Shaping an antibody against a Shewanella ABM domain

The surface this antibody Fv covers is part helix and part β-strand, with acidic side chains lying near exposed hydrophobic ones. It belongs to an ABM domain-containing protein from Shewanella.

Target sequence: MGQLWINAGLVTEAGLDTDEVRLALHTLAASTVKEAGCIKFEVLQHQDNPSRFTLWEHWVSSDALSAHFEAEHTLAYLARNLTKVTYIENLTMVTNEEK

Starting antibody: VH: QVQLQESGPGLVAPSQSLSITCTVSGFSLTDYGVNWVRQPPGKGLEWLGMIYSDGSTKYNSALKSRLSISKDNSKSQVFLKMNSLHTDDTARYYCAREWIMVFDYWGQGTTVTVSS VL: DIVLTQSPASLSASVGETVTITCRASGNVYQLLAWYQQKQGKSPQLLVYYANNLADGVPSRFSGSGSGTQYSLKINSLQPDDFGSYYCQHLAKPRTFGGGTKLEIK

Modelled complex:
Amino acid sequence: MGQLWINAGLVTEAGLDTDEVRLALHTLAASTVKEAGCIKFEVLQHQDNPSRFTLWEHWVSSDALSAHFEAEHTLAYLARNLTKVTYIENLTMVTNEEK
Amino acid sequence: QVQLQESGPGLVAPSQSLSITCTVSGFSLTDYGVNWVRQPPGKGLEWLGMIYSDGSTKYNSALKSRLSISKDNSKSQVFLKMNSLHTDDTARYYCAREWIMVFDYWGQGTTVTVSS
Amino acid sequence: DIVLTQSPASLSASVGETVTITCRASGNVYQLLAWYQQKQGKSPQLLVYYANNLADGVPSRFSGSGSGTQYSLKINSLQPDDFGSYYCQHLAKPRTFGGGTKLEIK
């Protein structure tokens, strides 16, 4: 199948304004969902620790994810050093179909 | 469990071609890309190229004119071909599974010696 | 193309010491950088991905850090099993490795 389901954690770098990070992540998501290989890219903020964010991502392939990390909007976000990645998990959709 | 295993010719003469097969198990080549890396004796790691899950390829620009990577999804095999061998191509050749741009599982490697 | 320069090329340290290995990139790699460990006669193994995330099964005494062009791998409380070579790798175009750092245990 080749599709990727990704759950990623981000944490705000020390001393930064969480509201600025929220806005930057919103902008990143708005650009990312326009990528041809992006099925889903959602940013959620943790209620118990607002400095932490979770990304919920769905990509058509590993190639699509690689293209995302080379995209100008992604590189522009990364260059701001607003967050660091705390985890990335590759997931599989749970289905009723056994065989 | 994820495994990769390389199989190659051992000894090859200069100017000839190298063919190495990477046989994988525990995952599907339609789900993950595979990378090729070599290591000359006593030296560091050099990325050669890769094949994505969809069959597209990417190569080290310095070697691109001599490299070809292909696969057979049904046989769980990835193939590396390198033309016009030099003695400098003597190395241990690895294949590695790609997960989100990192190489999370590696084969044991196969040594290829290019000598007349 | 991005060039990764590791330092030191080799170092010796005693069990229990803390060591730091560095990786300098010729251009910004945006934390798209991994670290691999290669024990003598063995294949490389992933230690750290995206600059600061430990791969599954890697002891917490390993840590990665850095941004921009400067990255580090730190090993606290060095153990005998940590002997080997360490490589950094740029994860995007092109996928290049650093020259390696050989860690010897006194």
């Amino acid at each position: 199948m080749g599709q990727l389901w990704i759950n990623a954690g981000l944490v705000t770098e020390a001393g930064l304004d969480t509201d600025e990070v929220r806005l930057a992540l919103h902008t990143l998501a708005a650009s990312t969902v326009k990528e041809a290989g992006c099925i889903k890219f959602e940013v959620l903020q943790h209620q118990d620790n607002p400095s932490r964010f979770t990304l919920w991502e769905h990509w058509v392939s590993s190639d699509a994810l690689s293209a995302h990390f080379e995209a100008e909007h992604t590189l522009a976000y990364l260059a701001r050093n607003l967050t660091k990645v705390t985890y990335i998990e590759n997931l599989t959709m749970v289905t009723n179909e056994e065989k | 469990q994820v495994q990769l295993q390389e199989s190659g010719p051992g000894l090859v003469a200069p100017s000839q071609s190298l063919s190495i097969t990477c046989t994988v198990s525990g995952f599907s080549l339609t789900d993950y890309g595979v990378n090729w890396v070599r290591q000359p004796p006593g030296k560091g790691l050099e990325w050669l190229g890769m094949i994505y899950s969809d069959g597209s390829t990417k190569y080290n620009s310095a070697l691109k004119s001599r490299l070809s990577i292909s696969k057979d999804n049904s046989k769980s095999q990835v193939f590396l071909k390198m033309n016009s061998l030099h003695t400098d191509d003597t190395a241990r050749y690895y294949c590695a599974r790609e997960w989100i741009m990192v190489f999370d599982y590696w084969g044991q490697g196969t040594t290829v010696t290019v000598s007349s | 193309d991005i060039v990764l320069t590791q330092s030191p090329a080799s170092l010796s340290a005693s069990v229990g010491e803390t060591v730091t290995i560095t990786c300098r990139a010729s251009g910004n790699v945006y934390q798209l950088l991994a670290w691999y460990q290669q024990k003598q006669g063995k294949s490389p193994q992933l230690l750290v991905y995206y600059a600061n995330n430990l791969a599954d099964g890697v002891p917490s005494r390993f840590s990665g850090s850095g941004s921009g062009t400067q990255y580090s791998l730190k090993i606290n409380s060095l153990q005998p099993d940590d002997f080997g070579s360490y490589y950094c790798q740029h994860l995007a175009k092109p996928r290049t490795f650093g020259g390696g750092t050989k860690l010897e245990i006194k």

All structures and binding effects here are computed, not measured. Antibody residues carry HC for the heavy chain or LC for the light chain, and unprefixed residues are the target's. Numbering runs sequentially along each chain. Each mutant is made from, and compared with, the best design so far, called the parent.

At the start, HC Tyr52 and HC Asp54 face Asp63, while CDR-H3 reaches Leu65, Ser66, Phe69 and Asn90. The light chain rests against Phe69, Glu70, Leu78 and Ile88.

The first mutant combines HC D54Y, LC N53L and LC R95S, and predicted affinity rises. HC Tyr54 packs against Asp63, where the aspartate placed a like charge. LC Leu53 lies along Val85 to Ile88, a strand the asparagine never steadily engaged, and LC Ser95 gives up only a marginal contact with Ser66. The pose shifts, costing HC Lys58 its salt bridge to Glu70 and letting LC Asn52 hydrogen-bond to the Val85 backbone. Less repulsion and more buried surface probably contribute. This mutant becomes the parent.

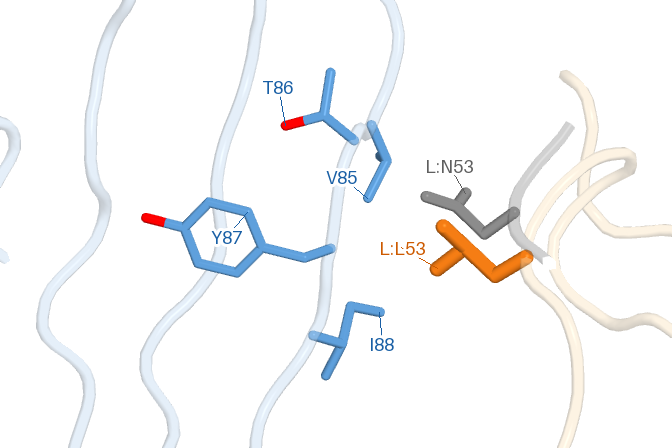
LC N53L beside Val85 to Ile88, with the old side chain gray, the new one orange and target residues blue. Each close-up shows one of several predicted models, with close polar atoms joined by dashes; the discussion ignores those that don't recur across predictions.

With LC Y30E, Y49F and Y50E, predicted affinity falls sharply. In the parent, LC Tyr30 covers Leu75, Leu78 and Ala79, LC Tyr50 covers Phe69 and Ile88, and LC Tyr49 grazes Ile88. The mutant cannot be placed reliably, so its contacts are unknown, but carboxylates are costly to strip of water and probably suit these nonpolar patches poorly.

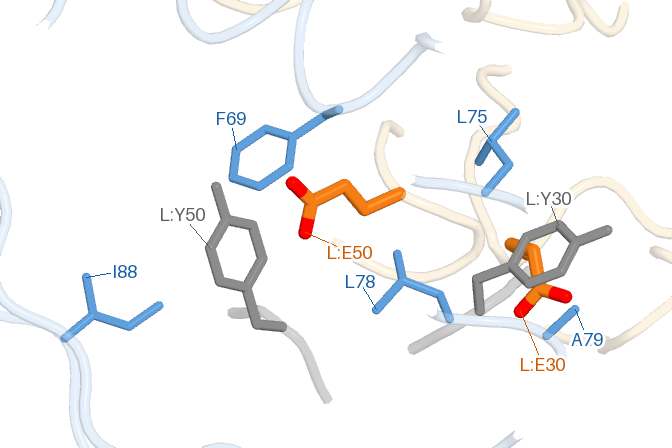
LC Y30E and Y50E with Phe69, Leu75, Leu78, Ala79 and Ile88.

HC S53N with LC Y50Q and L53H also brings a steep fall in predicted affinity, and the binding pose becomes uncertain. The edits disturb the hydrogen bonds from HC Ser53 to Asp63 and put more polar groups where LC Tyr50 and LC Leu53 meet Ile88. Either disruption could be responsible.

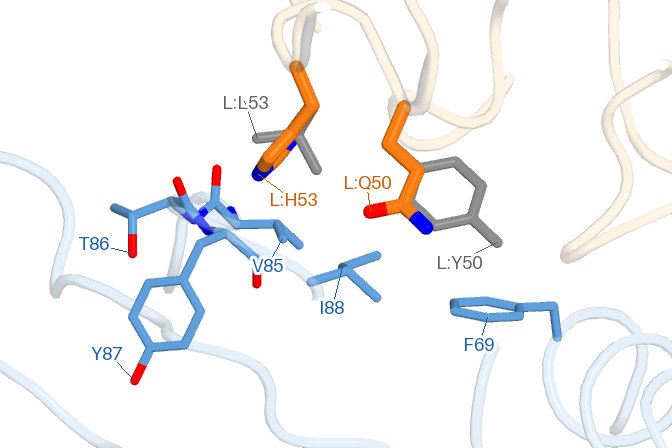
LC L53H and Y50Q, laid onto the parent's pose, with Phe69 and Val85 to Ile88.

For HC Y52K and E98L with LC K93F, predicted affinity falls. HC Lys52 still packs against Asp63, but HC Leu98 loses the glutamate's hydrogen bond to Ser66, and LC Phe93 loses a backbone bond to Glu70. Backbone bonds from CDR-H3 to Ser62 and Ser66 also go, while others form from CDR-H1 and CDR-H2. Friendlier charge near Asp63 apparently does not compensate for the other changes.

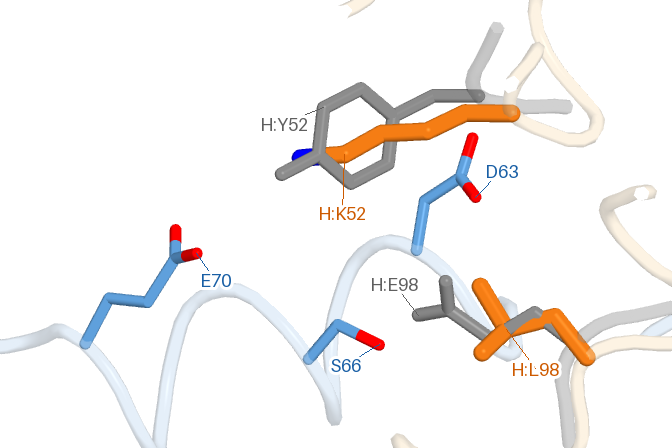
HC Y52K and E98L with Asp63, Ser66 and Glu70.

The next mutant carries HC I100T with LC Q31L and K93N, and predicted affinity falls again. HC Ile100 touched Leu65 and Ile88 and bonded to Ser62 through its backbone, whereas threonine keeps only Leu65. LC Leu31 makes no lasting contact, and LC Asn93 preserves the backbone bond to Glu70. The smaller, more polar HC Thr100 is a plausible cause, though it is not tested alone.

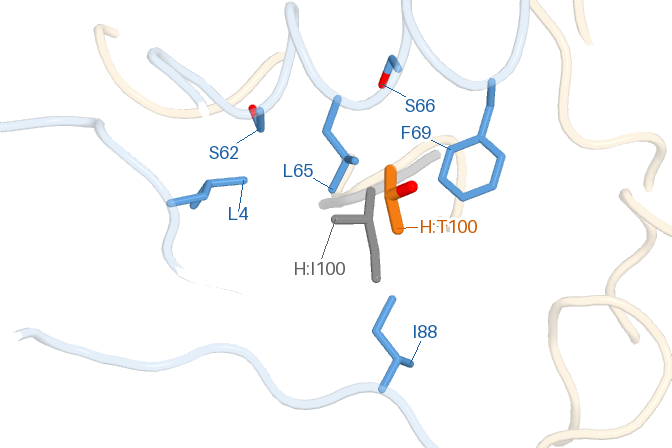
HC I100T among Ser62, Leu65, Phe69 and Ile88.

LC Y30L alone leaves predicted affinity about level. Leucine covers Leu75, Leu78 and Ala79 just as tyrosine does, which suggests that this patch accepts a hydrophobic side chain with or without a ring. The parent keeps its tyrosine.

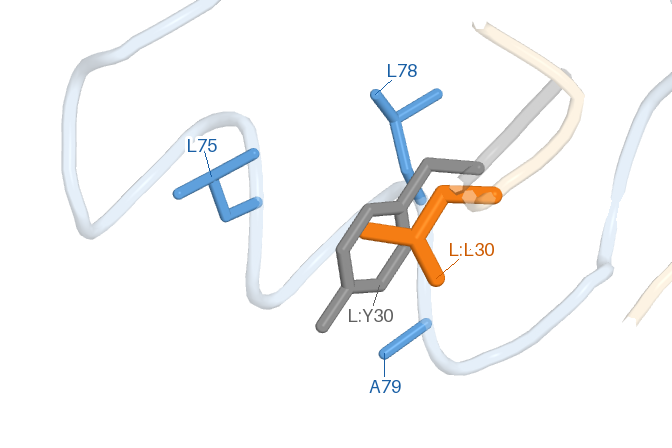
LC Y30L against Leu75, Leu78 and Ala79.

HC E98S likewise makes little difference to predicted affinity and is not kept. The glutamate hydrogen-bonds to Ser66 but sits near the negative Asp63. Serine sheds both interactions and just brushes Ser62, so a benefit and a penalty may cancel.

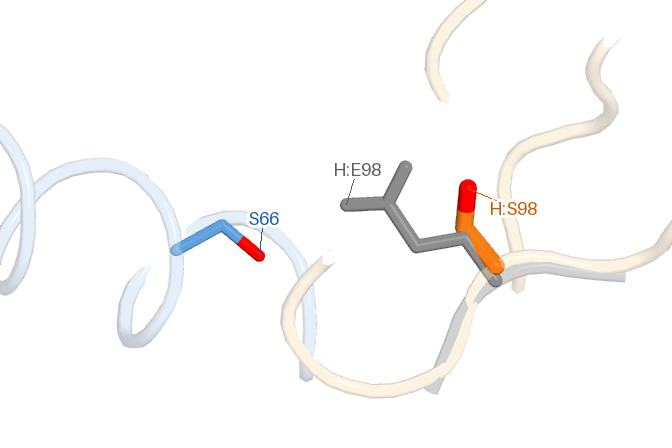
HC E98S near Ser66.

With the single edit HC G33Q, predicted affinity rises. Glycine hardly reached Asp63, while glutamine hydrogen-bonds to Ser62, Asp63 and Ser66. Its neutral amide can both donate and accept, which likely suits this cluster of hydroxyls and a carboxylate. Nearby, HC Glu98 no longer crowds Asp63, although CDR-H3 loses backbone bonds to the serines. The edit enters the parent.

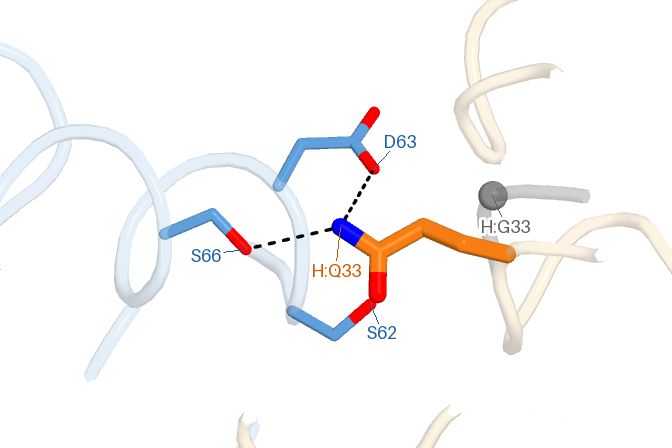
HC G33Q with Ser62, Asp63 and Ser66.

When HC S53W, K58E and I100L are combined, predicted affinity falls steeply, and no dependable pose emerges. Tryptophan may be too large for the place where HC Ser53 bonds to Asp63, and HC Glu58 could repel Glu70, which the lysine lightly touched. The effect of changing HC Ile100, beside Leu65 and Ile88, cannot be separated out.

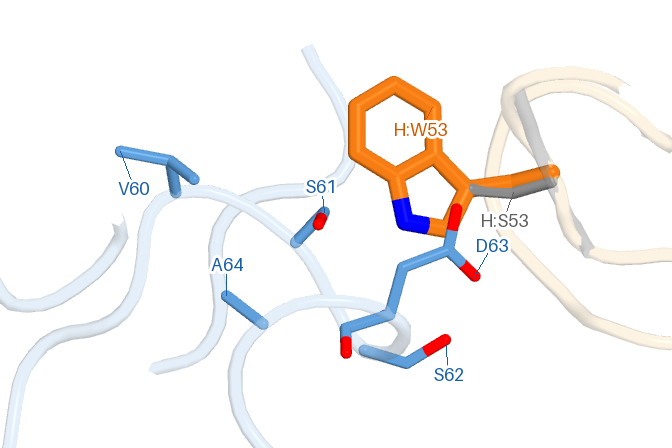
HC S53W, laid onto the parent's pose, with Val60 to Ala64.

HC S53T, W99Q and I100L together make predicted affinity rise. HC Thr53 retains the serine's hydrogen bonds to Asp63 and adds packing. HC Gln99 hydrogen-bonds to Asn90, which tryptophan only leaned on, and HC Leu100 keeps Ile88 while exchanging Leu65 for Asn90. Credit cannot be divided, but leucine is evidently tolerated, pointing to the other edits in the previous mutant. All three pass into the parent.

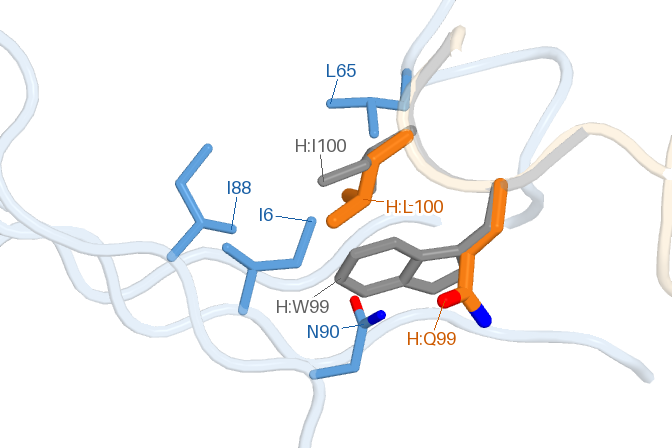
HC I100L and W99Q with Ile6, Leu65, Ile88 and Asn90.

LC Y49W, Y50A and L53E produce a large fall in predicted affinity. LC Trp49 gains packing on Ile88, but LC Ala50 loses it, and LC Glu53 holds only Tyr87 out of the stretch that leucine covered. HC Leu100 also leaves Ile88 and Asn90. Loss of hydrophobic cover over this strand is the likely explanation.

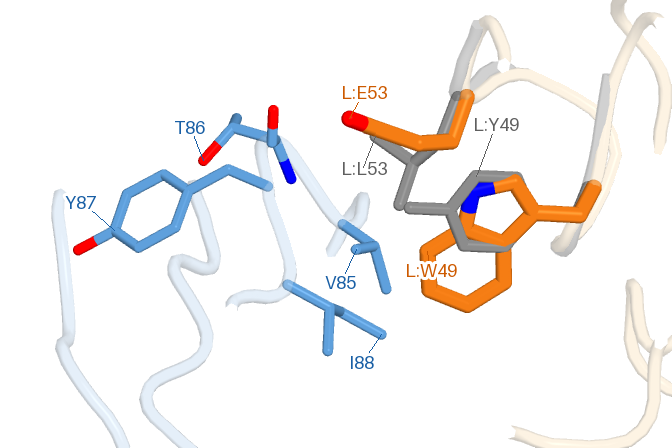
LC L53E and Y49W along Val85 to Ile88.

In the mutant with HC E98G, LC N28D and LC L32P, predicted affinity again falls heavily. HC Glu98 and LC Asn28 had only glancing contacts to lose, whereas LC Leu32 packed against Phe69 and proline does not. HC Leu100 loses Asn90 too. Glycine and proline both alter backbone preferences, so loop shape may matter as well.

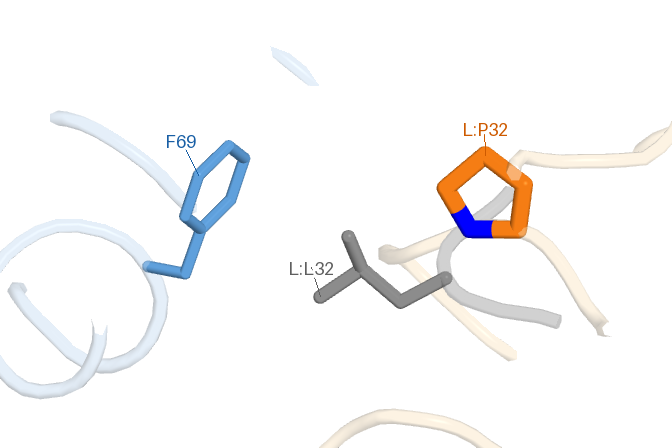
LC L32P beside Phe69.

Next come HC D31W and Q99N with LC N52Q and K93H, and predicted affinity rises. HC Trp31 stays against Gly2 but drops the aspartate's hydrogen bond to it. HC Asn99 still bonds to Asn90, LC Gln52 still meets Lys84 and the Val85 backbone, and LC His93 remains peripheral. These similar contacts hardly explain the gain, which may arise elsewhere: HC Thr30 pairs its backbone with Gly2, HC Leu100 reaches Ile6, and LC Leu32 reaches Leu78, although LC Leu53 lets go of Val85 and Ile88. This is the new parent.

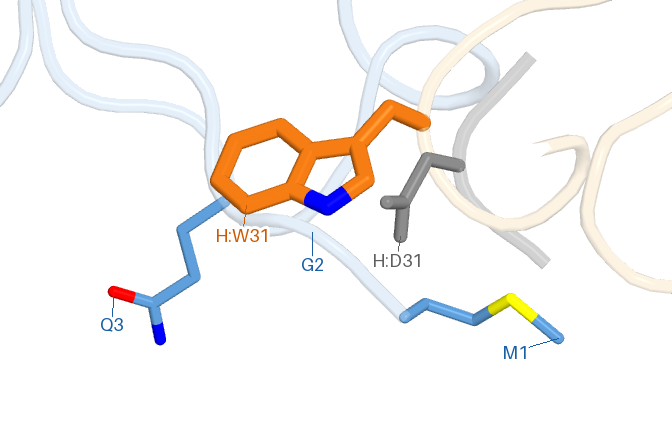
HC D31W beside Met1, Gly2 and Gln3.

With HC T30R and L100I plus LC Y30S and Y49H, predicted affinity falls. HC Arg30 loses the threonine's packing on Met1 and backbone bond to Gly2, and LC His49 loses Ile88. LC Ser30 gives up Ala79 but bonds to the Leu75 backbone. HC Ile100 adds Leu65 and Phe69, so broader contact at one position does not guarantee a better design.

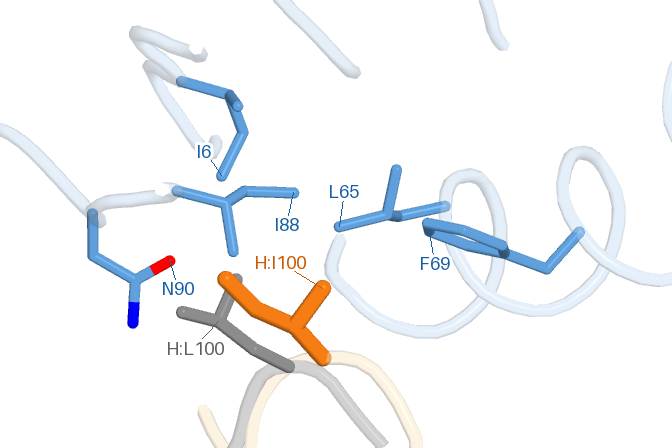
HC L100I among Ile6, Leu65, Phe69, Ile88 and Asn90.

Combining HC T30Y, Y32V and T53E with LC L32Y makes predicted affinity fall sharply. HC Glu53 gains hydrogen bonds to Ser61 and Ser62 but brings negative charge next to Asp63. HC Tyr30 loses the backbone pairing with Gly2, HC Val32 stays marginal, and LC Tyr32 adds Leu75 and a bond to the Phe69 backbone. Repulsion and the lost pairing may outweigh the new bonds.

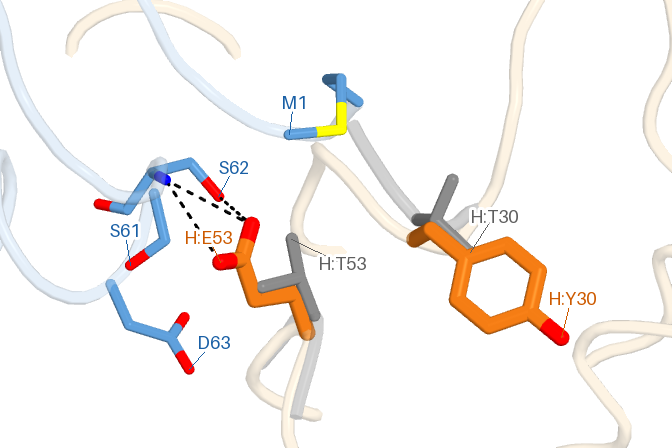
HC T53E and T30Y with Met1, Ser61, Ser62 and Asp63.

After the reversion HC W31D, predicted affinity holds steady, and the parent stands. Aspartate hydrogen-bonds to the Gly2 backbone where tryptophan packed, and the backbone bond to Ser62 persists. The tryptophan therefore seems unnecessary for the gain that accompanied its arrival.

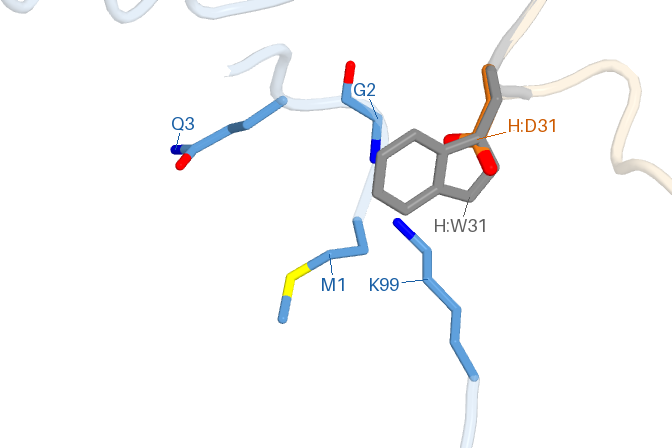
HC W31D with Met1, Gly2 and Gln3.

HC L100F also leaves predicted affinity essentially unchanged and is not adopted. Phenylalanine keeps Ile6, Ile88 and Asn90 and adds Leu65 and Glu89. The site appears to have room for a ring without rewarding it.

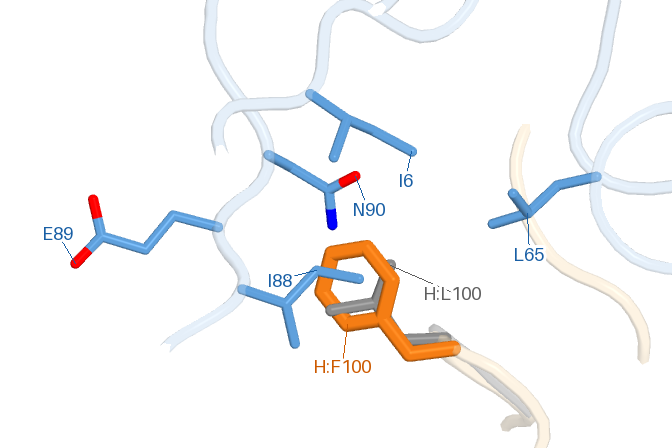
HC L100F among Ile6, Leu65, Ile88, Glu89 and Asn90.

The best design overall is thus the standing parent, with predicted affinity far above the start. Its net edits are HC D31W, G33Q, S53T, D54Y, W99N and I100L, and LC N52Q, N53L, K93H and R95S.

Final antibody: VH: QVQLQESGPGLVAPSQSLSITCTVSGFSLTWYQVNWVRQPPGKGLEWLGMIYTYGSTKYNSALKSRLSISKDNSKSQVFLKMNSLHTDDTARYYCARENLMVFDYWGQGTTVTVSS VL: DIVLTQSPASLSASVGETVTITCRASGNVYQLLAWYQQKQGKSPQLLVYYAQLLADGVPSRFSGSGSGTQYSLKINSLQPDDFGSYYCQHLAHPSTFGGGTKLEIK

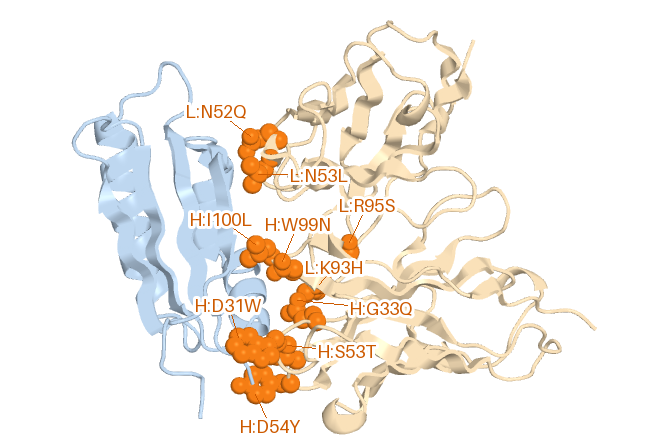
The whole final complex, with the target pale blue, the antibody pale orange and side chains that differ from the start as orange spheres.

Around Ser62, Asp63 and Ser66, the predictions favor neutral hydrogen-bonding partners. HC Gln33 has the firmest support, as the only gain traced to a single edit. Beside it, the favored designs hold a small hydroxyl residue at HC 53, flanked by HC Tyr52 and HC Tyr54. At the edges, they pair the HC Thr30 backbone with Gly2, an amide at HC 99 with Asn90, and an amide at LC 52 with the Val85 backbone.

Elsewhere the predictions favor hydrophobic cover: LC Tyr49, LC Tyr50 and LC Leu53 over Val85 to Ile88, leucine or phenylalanine at HC 100 against Ile6 and Ile88, HC Met101 and LC Leu32 on Phe69, and tyrosine or leucine at LC 30 over Leu75 and Leu78. On the weaker evidence of combined edits, they argue against acids at HC 53 or HC 54, a bulky residue at HC 53, proline at LC 32, and small, polar or charged replacements for the side chains that cover the hydrophobic strand.